# Substitutions in a 72-residue minibinder against a CBM-cenC domain-containing protein

The target is a CBM-cenC domain-containing protein from Bacillota.

Target sequence: MSKKGKQQHNITGPAAWQTMSAGVRKSKEYYKKDKAGWGKIFGEVDIVSTDNEESQVETEGVKKNYFARFLSPMSGIVQAVQTQIKPEQRYEVGFDVATSSRAGVLATTVTFFNDAKKPVGLPSSTGVKLSTLEPDSYSPVSFVTRPAPEGAVSAQLTFTVFGAEYQKVVDLDKVALKEIS

Starting minibinder sequence: QLSLDDDIIEEFLELLIKMLKDNKEKGKQFLKIFIKLHFNDDSKKEFKKKVKKFFIKNGYPEFLDDVLEVFD

Backbone model:
């Protein structure tokens, strides 16, 4: 649906990182599970590929490194968590963030869902004030979720940027969620 | 900290007021999306209380009804 006019670029890579341009235009689509990766919920966000030396070894399974670039002062993305969700399990969320913005917040939330696709339990969130980050490099951020509640079978991971400076980007990379003992 | 801190919430609400002054329907839509992304039915009850308190304290009664109805 959405297209960049004369642009011929295609983002190729693991399904988990591809931008769902069509999904970004309707707010209800941000909670649908898709098989491809990040859903853009609002604002302007690009999923940007980088060169990756490991791609030369695994042609069929080429892993392309992608990062999310939040281009607007208010923007949000969501992804269905690929990890099997187990009740009572806690998960560590980790990511790298880079920005030169001296204002605004990156808010991150994990929400657990039951088999009827309804949220269960309290979500686990953290907020990062962008002004506290070193402007020339990625800063690692992590937090540990609440234990997944009874009935939890899946989860969504959401990132929202708000209040960022105009013409400053927020780059998000190396997003991972893993079980912890 | 497993919930958004009060200072993060206040920063969001200050931005929301600016958006509501510019375009009320866009501000309400932004609030609705933010709630869906970061809260569930239980935690949004506490968020609703903070929103009400903030708008009353900061003197924006003209937006209060519109903002609170987003939580319905």
């Amino acid at each position: 649906m959405s297209k960049k006019g004369k642009q011929q670029h295609n983002i190729t890579g693991p399904a988990a990182w591809q931008t769902m341009s069509a999904g970004v235009r309707k707010s209800k689509e941000y909670y649908k599970k898709d098989k491809a990766g990040w859903g853009k919920i609002f604002g302007e966000v690009d999923i940007v590929s980088t060169d990756n030396e490991e791609s030369q070894v695994e042609t069929e399974g080429v892993k392309k490194n992608y990062f999310a670039r939040f281009l607007s002062p208010m923007s949000g993305i969501v992804q269905a968590v690929q990890t099997q969700i187990k009740p009572e399990q806690r998960y560590e969320v980790g990511f790298d963030v880079a920005t030169s913005s001296r204002a605004g917040v990156l808010a991150t939330t994990v929400t657990f869902f039951n088999d009827a696709k309804k949220p269960v339990g309290l979500p686990s969130s953290t907020g990062v004030k962008l002004s506290t980050l070193e402007p020339d490099s990625y800063s690692p951020v992590s937090f540990v979720t609440r234990p997944a509640p009874e009935g939890a079978v899946s989860a969504q991971l959401t990132f929202t940027v708000f209040g960022a400076e105009y013409q400053k980007v927020v780059d998000l990379d190396k997003v991972a969620l893993k079980e912890i003992s | 900290q497993l919930s958004l801190d009060d200072d993060i919430i206040e920063e969001f609400l200050e931005l929301l007021i600016k958006m509501l002054k510019d375009n009320k329907e866009k501000g309400k839509q932004f609030l609705k999306i933010f709630i869906k992304l970061h809260f569930n039915d239980d935690s949004k009850k506490e968020f609703k209380k903070k929103v009400k308190k903030f708008f009353i304290k900061n003197g924006y009664p003209e937006f209060l009804d519109d903002v609170l109805e987003v939580f319905d």

Every structure and every effect described here comes from a structure prediction model; binding itself was never measured.

## K36Y

The first substitution replaces a lysine on the binder's helix 2 with tyrosine. In the starting design, Lys36 makes no lasting contact with the target. The variant ranks about level with its parent, so the starting design is kept. Tyr36 now rests against the target's Met20, as does the binder's Ile33, and the side chain of Ser3 gains a hydrogen bond to the backbone of the target's Pro123. These additions bring no clear predicted gain, and the contacts do not show why.

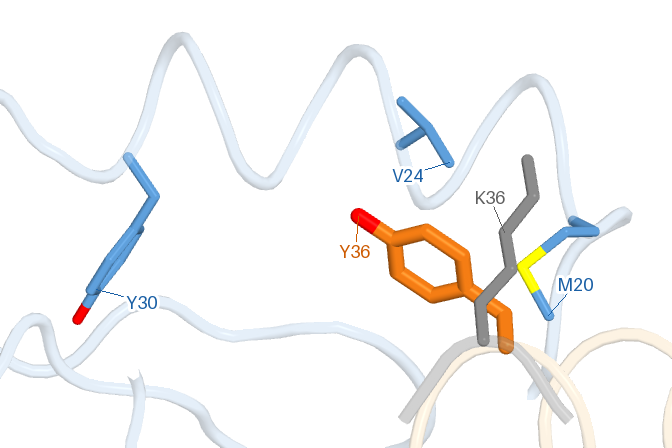
Close-up of K36Y, with the old side chain in gray, the new one in orange and the target's Met20, Val24 and Tyr30 in blue. These views use one predicted model apiece and draw its polar contacts as dashes; the text follows the consensus of the predictions, so the two can differ.

## M19F/F34D

Two nonpolar binder residues change together: Met19 on helix 1, which packs against the target's Met74, and Phe34 on helix 2, which packs against the target's Phe162. The double variant ranks far worse than the starting design, which remains the parent. The model finds no reliable placement for it, so no new contacts can be described. A negatively charged aspartate facing an aromatic ring is a plausible cause, but the pair does not reveal how much each substitution contributes.

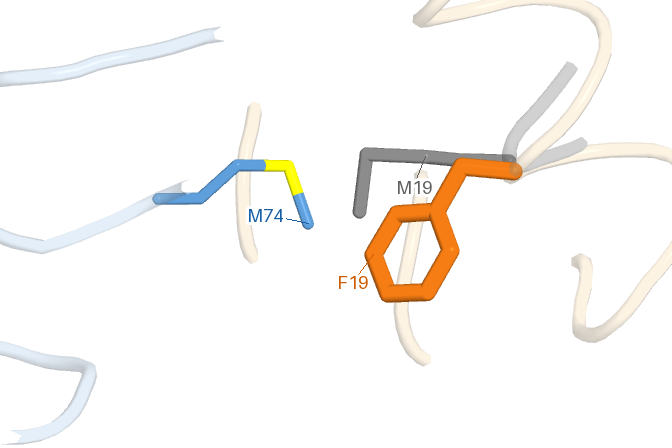
Close-up of M19F, laid onto the earlier design's pose, with the target's Met74.

## L4F

Leu4 lies in the loop that leads into the binder's helix 1, where it packs against Ser125 and Thr126 of the target. With phenylalanine in its place, the design ranks better and becomes the new parent. Phe4 keeps both contacts and adds the target's Ala107. Elsewhere, Ser3 gains a side-chain hydrogen bond to the backbone of Pro123, and the binder's Leu15 reaches the target's Gly163. The likely reason is size: the larger nonpolar ring covers more of the target's surface than leucine does.

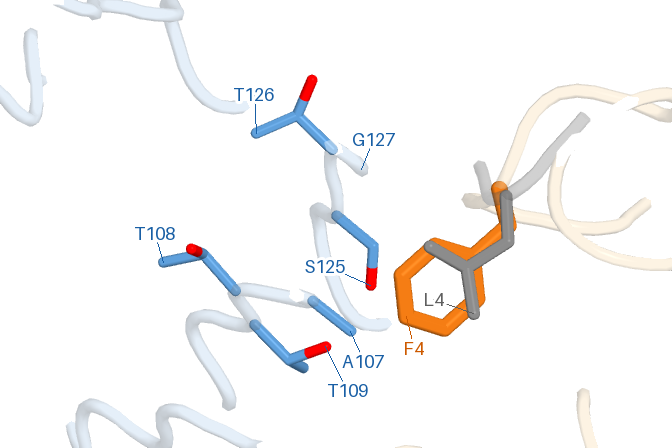
Close-up of L4F, with the target's Ala107, Thr108, Thr109, Ser125, Thr126 and Gly127.

## F4K

The same loop position is now given a lysine in place of Phe4, which touches the target's Ala107, Ser125 and Thr126. Predicted affinity falls sharply, and the parent with Phe4 stands. The model no longer places the binder with any confidence, leaving no contacts to compare. Lysine carries a positive charge and lacks the aromatic ring, which probably suits this largely uncharged patch poorly.

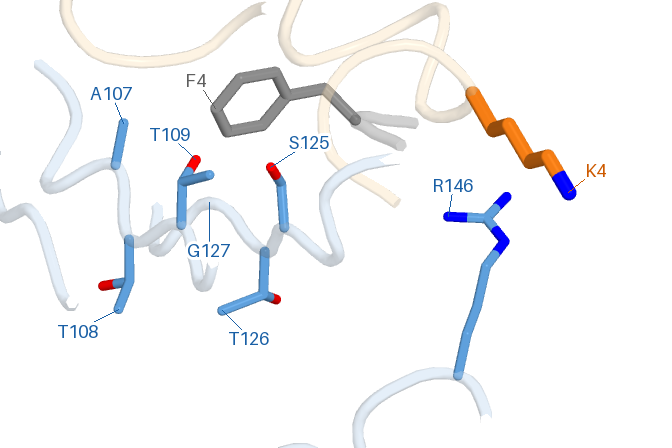
Close-up of F4K, laid onto the earlier design's pose, with the target's Ala107, Thr108, Thr109, Ser125, Thr126, Gly127 and Arg146.

## Q1W

At the binder's first residue, Gln1 makes only a marginal contact with the target's Leu122. Tryptophan there leaves the ranking essentially unchanged, and the parent is retained. Trp1 does pack against Leu122 and Arg146 of the target. Meanwhile, Ser3 no longer packs against Ser124, and Leu15 loses Gly163. The new contacts may simply be offset by those losses.

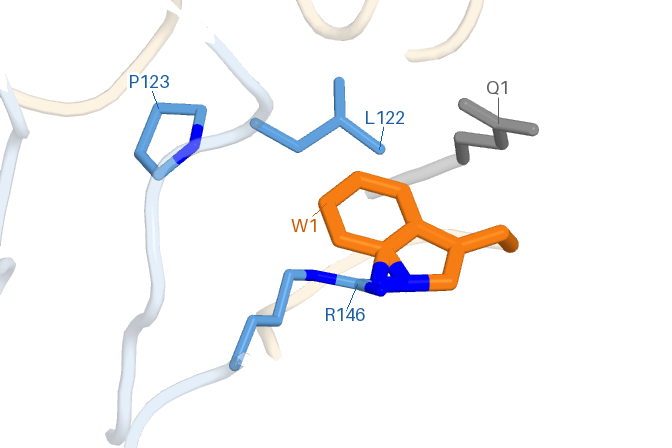
Close-up of Q1W, with the target's Leu122, Pro123 and Arg146.

## F4L/F34W

This design returns leucine to position 4 and places tryptophan at position 34. In the parent, Phe4 packs against the target's Ala107, Ser125 and Thr126, while Phe34 packs against Thr160 and Phe162. The combination is predicted to bind far worse, so neither substitution is carried forward. Leu4 loses Ala107. Trp34 gains Ala107 and keeps Phe162 but gives up Thr160, and the binder's His38 stops packing against Thr109. Leucine's smaller size fits the lost contact at position 4, though the two effects remain entangled.

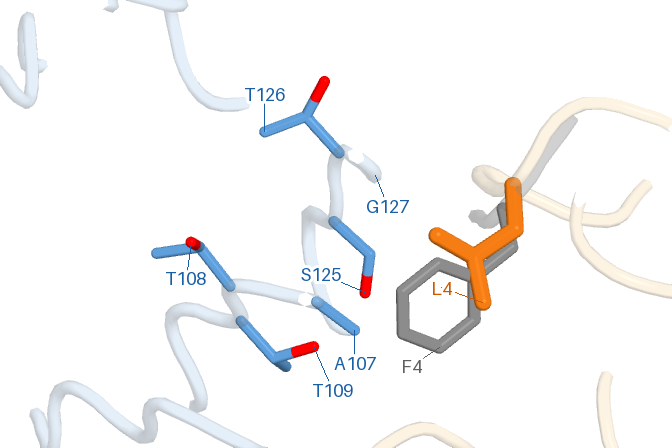
Close-up of F4L, with the target's Ala107, Thr108, Thr109, Ser125, Thr126 and Gly127.

## D7E/H38T

Asp7, on helix 1, forms a salt bridge with the target's Lys129. His38, on helix 2, packs against Ala107, Thr109, Thr158 and Thr160 and hydrogen-bonds to both Thr109 and Thr160. Changing them to glutamate and threonine gives a design that ranks far worse, and the parent is unchanged. No dependable pose emerges. Glutamate preserves the negative charge, whereas threonine is smaller than histidine and lacks its ring; that makes the loss at position 38 a reasonable suspect, but not an isolated one.

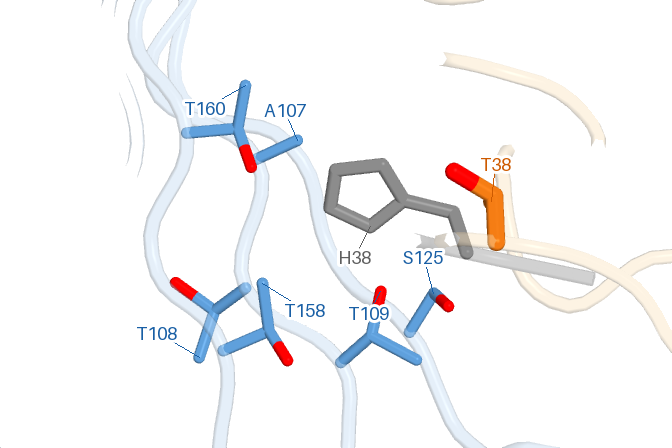
Close-up of H38T, with the target's Ala107, Thr108, Thr109, Ser125, Thr158 and Thr160.

## S3A/M19H

The side chain of Ser3 hydrogen-bonds to the backbone of the target's Pro123 and to Arg146, and it also packs against Ser124 and Ser125. Met19 packs against Met74. Alanine and histidine at these positions are together predicted to impair binding, and the parent holds its place. Ala3 retains only Ser125, while His19 still packs against Met74. Phe4 gains Gly127 and Leu15 gains Gly104, but the salt bridge between Asp7 and Lys129 disappears. Alanine has no hydroxyl with which to replace serine's hydrogen bonds, which may explain part of the drop.

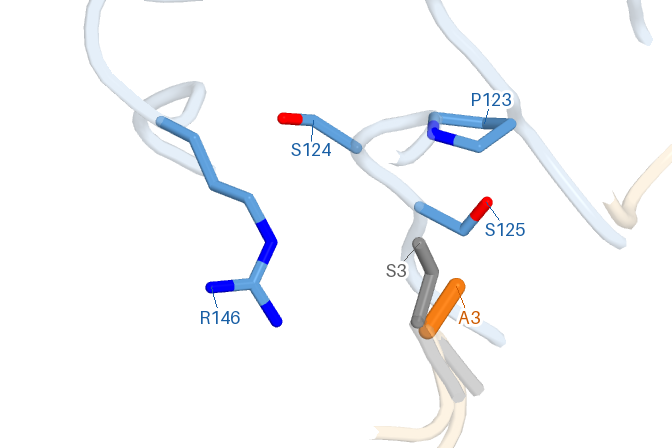
Close-up of S3A, with the target's Pro123, Ser124, Ser125 and Arg146.

## K36Y in the design carrying L4F

Position 36 on helix 2 is revisited, now with Phe4 in the background. Lys36 again has no lasting contact with the target. This time the variant ranks better than its parent and replaces it. Tyr36 itself makes no steady contact either. The changes lie in the first loop: Leu2 gains a backbone-to-backbone hydrogen bond with the target's Ser125 and packs against Arg146, while Ser3 loses its contacts with Pro123, Ser124 and Ser125. Nothing at position 36 accounts directly for the gain.

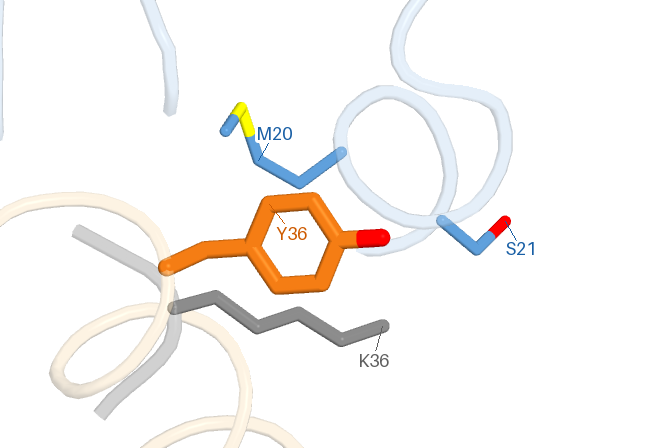
Close-up of K36Y in the design carrying L4F, with the target's Met20 and Ser21.

## S43Y

Ser43, at the start of the binder's third helix, only grazes Leu122 and Pro123 of the target. Tyrosine at this position ranks far worse, and the parent carrying Phe4 and Tyr36 stays. Tyr43 packs against Gly121 and Leu122, and Ser3 regains its side-chain hydrogen bond to the backbone of Pro123. In exchange, Leu2 loses both its backbone hydrogen bond with Ser125 and its contact with Arg146, and Glu11 loses a side-chain hydrogen bond to the backbone of Gly104. Tyrosine's bulk may disturb the binder's fit at these other points.

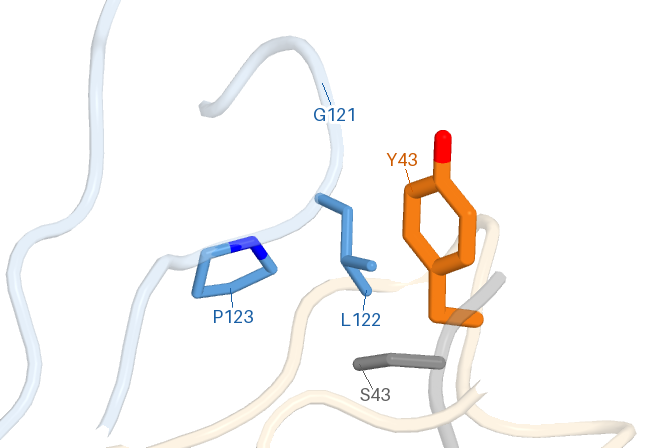
Close-up of S43Y, with the target's Gly121, Leu122 and Pro123.

## L37I

Leu37, on helix 2, sits against Ile41, Phe42 and Thr158 of the target. Its replacement by isoleucine lowers predicted affinity, and leucine is kept. Ile37 holds all three contacts and even adds Trp17. The losses are elsewhere: Leu2 gives up its backbone hydrogen bond with Ser125, and His38 no longer packs against Thr109 or Thr158. Isoleucine is as nonpolar as leucine but differently branched, so a subtle difference in shape may be responsible.

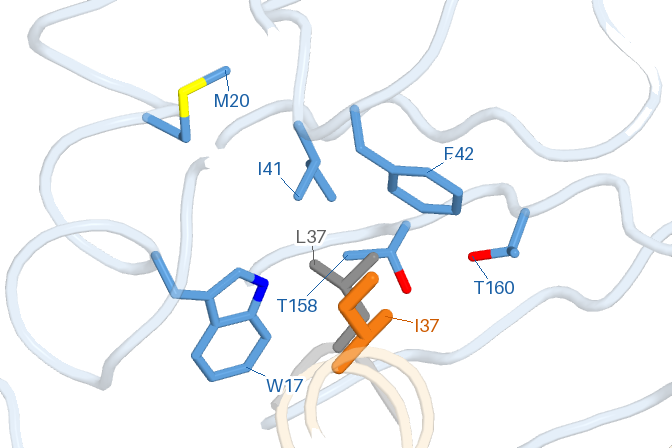
Close-up of L37I, with the target's Trp17, Met20, Ile41, Phe42, Thr158 and Thr160.

## F12L/N40Y

Phe12 on helix 1 packs against the target's Phe162. Asn40, in the loop after helix 2, packs against Pro123 and hydrogen-bonds through its side chain to the backbone of Gly121. Leucine and tyrosine at these positions give a far worse ranking, and the parent is not displaced. Leu12 keeps Phe162 and adds Val105. Tyr40 touches Thr111, Pro119, Val120, Gly121, Leu122 and Pro123, with side-chain hydrogen bonds to the backbones of Val120 and Gly121. Yet Leu2 and Glu11 lose their hydrogen bonds to Ser125 and Gly104, and Phe30 loses Phe42. The richer local contacts do not explain the result.

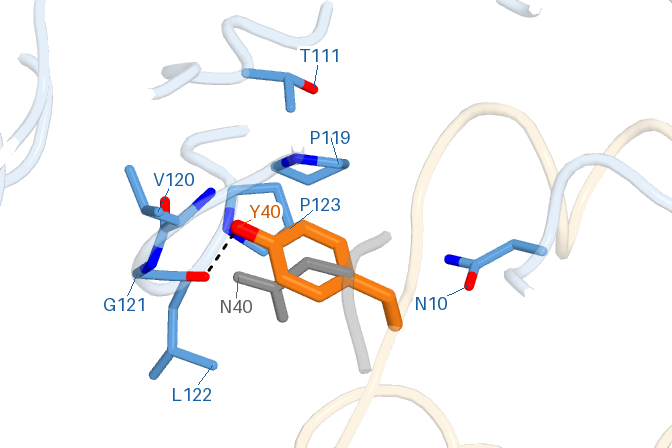
Close-up of N40Y, with the target's Asn10, Thr111, Pro119, Val120, Gly121, Leu122 and Pro123.

## L2M/F4Y

Two neighbours in the first loop change at once. Leu2 shares a backbone-to-backbone hydrogen bond with the target's Ser125 and packs against Arg146; Phe4 packs against Ala107, Ser125 and Thr126. With methionine and tyrosine, the design is predicted to bind far worse, leaving the parent in place. The model cannot settle on a pose. Tyrosine keeps the aromatic ring but adds a polar hydroxyl, which may be unwelcome at position 4, though L2M could equally be involved.

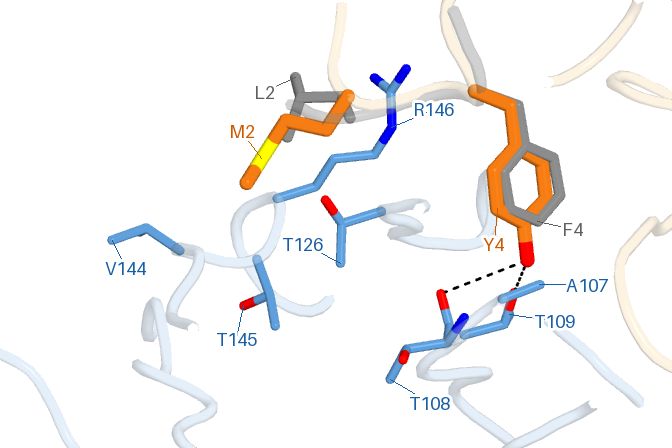
Close-up of L2M and F4Y, with the target's Ala107, Thr108, Thr109, Thr126, Val144, Thr145 and Arg146.

## F34R

Phe34, on helix 2, packs against the target's Phe162. Arginine at this position causes a large predicted loss, and phenylalanine remains. Once more, no trustworthy arrangement of the complex is found. Because this is a single substitution, the effect belongs to position 34 alone: a positive charge in place of a nonpolar ring probably sits badly beside Phe162.

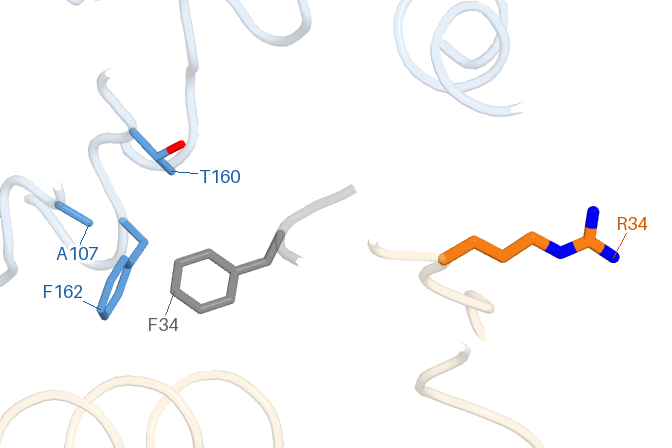
Close-up of F34R, laid onto the earlier design's pose, with the target's Ala107, Thr160 and Phe162.

## I8V/F30N

Ile8 on helix 1 packs against Val105, Gly127 and Lys129 of the target, while Phe30 on helix 2 packs against Trp17, Phe42 and Met74. The variant with valine and asparagine ranks better and becomes the parent. Locally it makes fewer contacts: Val8 keeps Val105 and Gly127, and Asn30 keeps only Met74. The binder's pose also shifts. Ser3 regains Ser124 and forms side-chain hydrogen bonds to the backbones of Pro123 and Ser125, while Leu2 and Glu11 lose their hydrogen bonds. The shift may matter more than either local change, and the pair does not show which substitution helps.

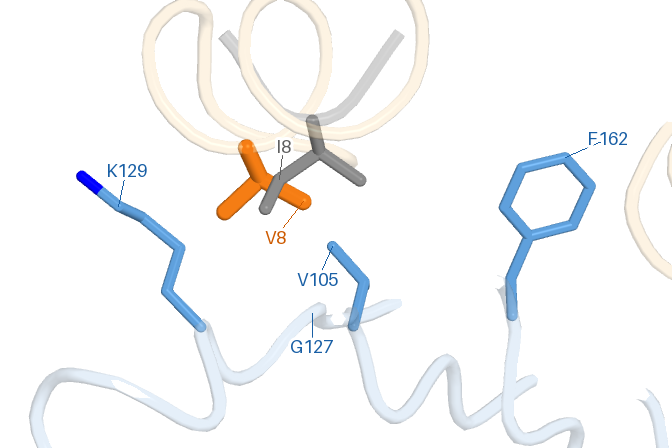
Close-up of I8V, with the target's Val105, Gly127, Lys129 and Phe162.

## S3P

In the current parent, the side chain of Ser3 hydrogen-bonds to the backbones of the target's Pro123 and Ser125, and the residue packs against Ser124 and Ser125. Proline here ranks far worse, so serine is retained. Pro3 makes only faint contact with Ser125 and Thr126. Asp7 also loses its salt bridge with Lys129, and Leu16 loses Phe162. Proline has no hydroxyl to form serine's hydrogen bonds, a likely contributor to the fall.

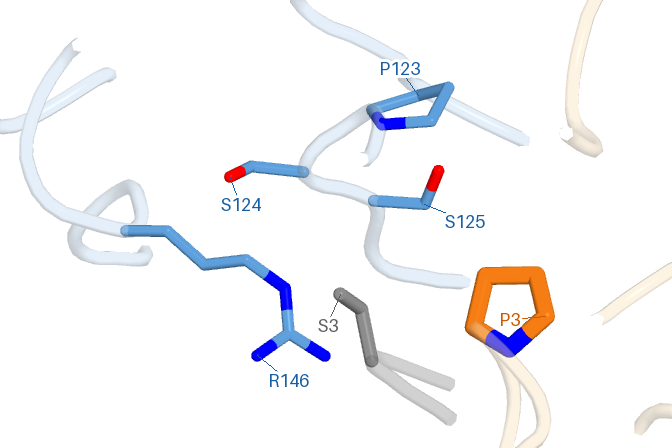
Close-up of S3P, with the target's Pro123, Ser124, Ser125 and Arg146.

## E11D

Glu11, on helix 1, packs against Val105 and Lys129 of the target. Shortening it to aspartate sharply reduces predicted affinity, and the parent is kept. Asp11 forms a salt bridge with Lys129 but no longer reaches Val105. The shorter side chain plausibly explains that lost contact, although the size of the drop is surprising given the added salt bridge.

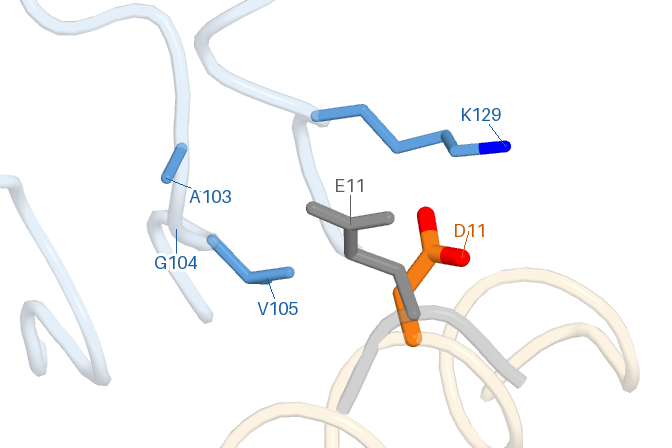
Close-up of E11D, with the target's Ala103, Gly104, Val105 and Lys129.

## The final design

The best design overall carries L4F, K36Y, I8V and F30N, and it ranks far better than the starting design. The model is confident in its interface.

Final minibinder sequence: QLSFDDDVIEEFLELLIKMLKDNKEKGKQNLKIFIYLHFNDDSKKEFKKKVKKFFIKNGYPEFLDDVLEVFD

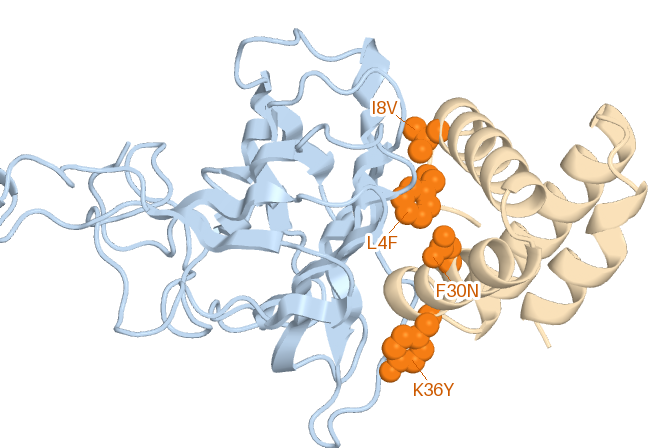
The whole final complex, with the target in pale blue, the binder in pale orange and the side chains that differ from the start shown as orange spheres.

## What this target wants from a binder

The predictions favor a large, nonpolar aromatic residue at binder position 4, against the target's Ala107, Ser125 and Thr126. Phenylalanine outranks leucine there, and lysine is strongly disfavored; tyrosine was tried only alongside L2M, so its own effect is open. Position 34 likewise favors phenylalanine beside Phe162. Arginine alone is costly, while aspartate and tryptophan fared badly only in combinations.

At position 3, a small side chain with a hydroxyl is favored, since serine can bond to the backbones of Pro123 and Ser125. Proline is a poor replacement, and alanine probably is too, though it came with M19H. Glutamate is preferred to aspartate at position 11, and leucine to isoleucine at position 37. Asp7 and His38 are best left alone, as are Phe12 and Asn40, but these pairs were only changed together.

Position 36 can take tyrosine, with a benefit that depends on the rest of the design, and position 1 tolerates tryptophan without gain. Valine at 8 and asparagine at 30 are favored as a pair. Bulk at position 43 is best avoided. More broadly, extra contacts are no guarantee: S43Y and N40Y both add them in designs that rank far worse, so a new contact is worth little if it comes at the expense of the rest of the interface.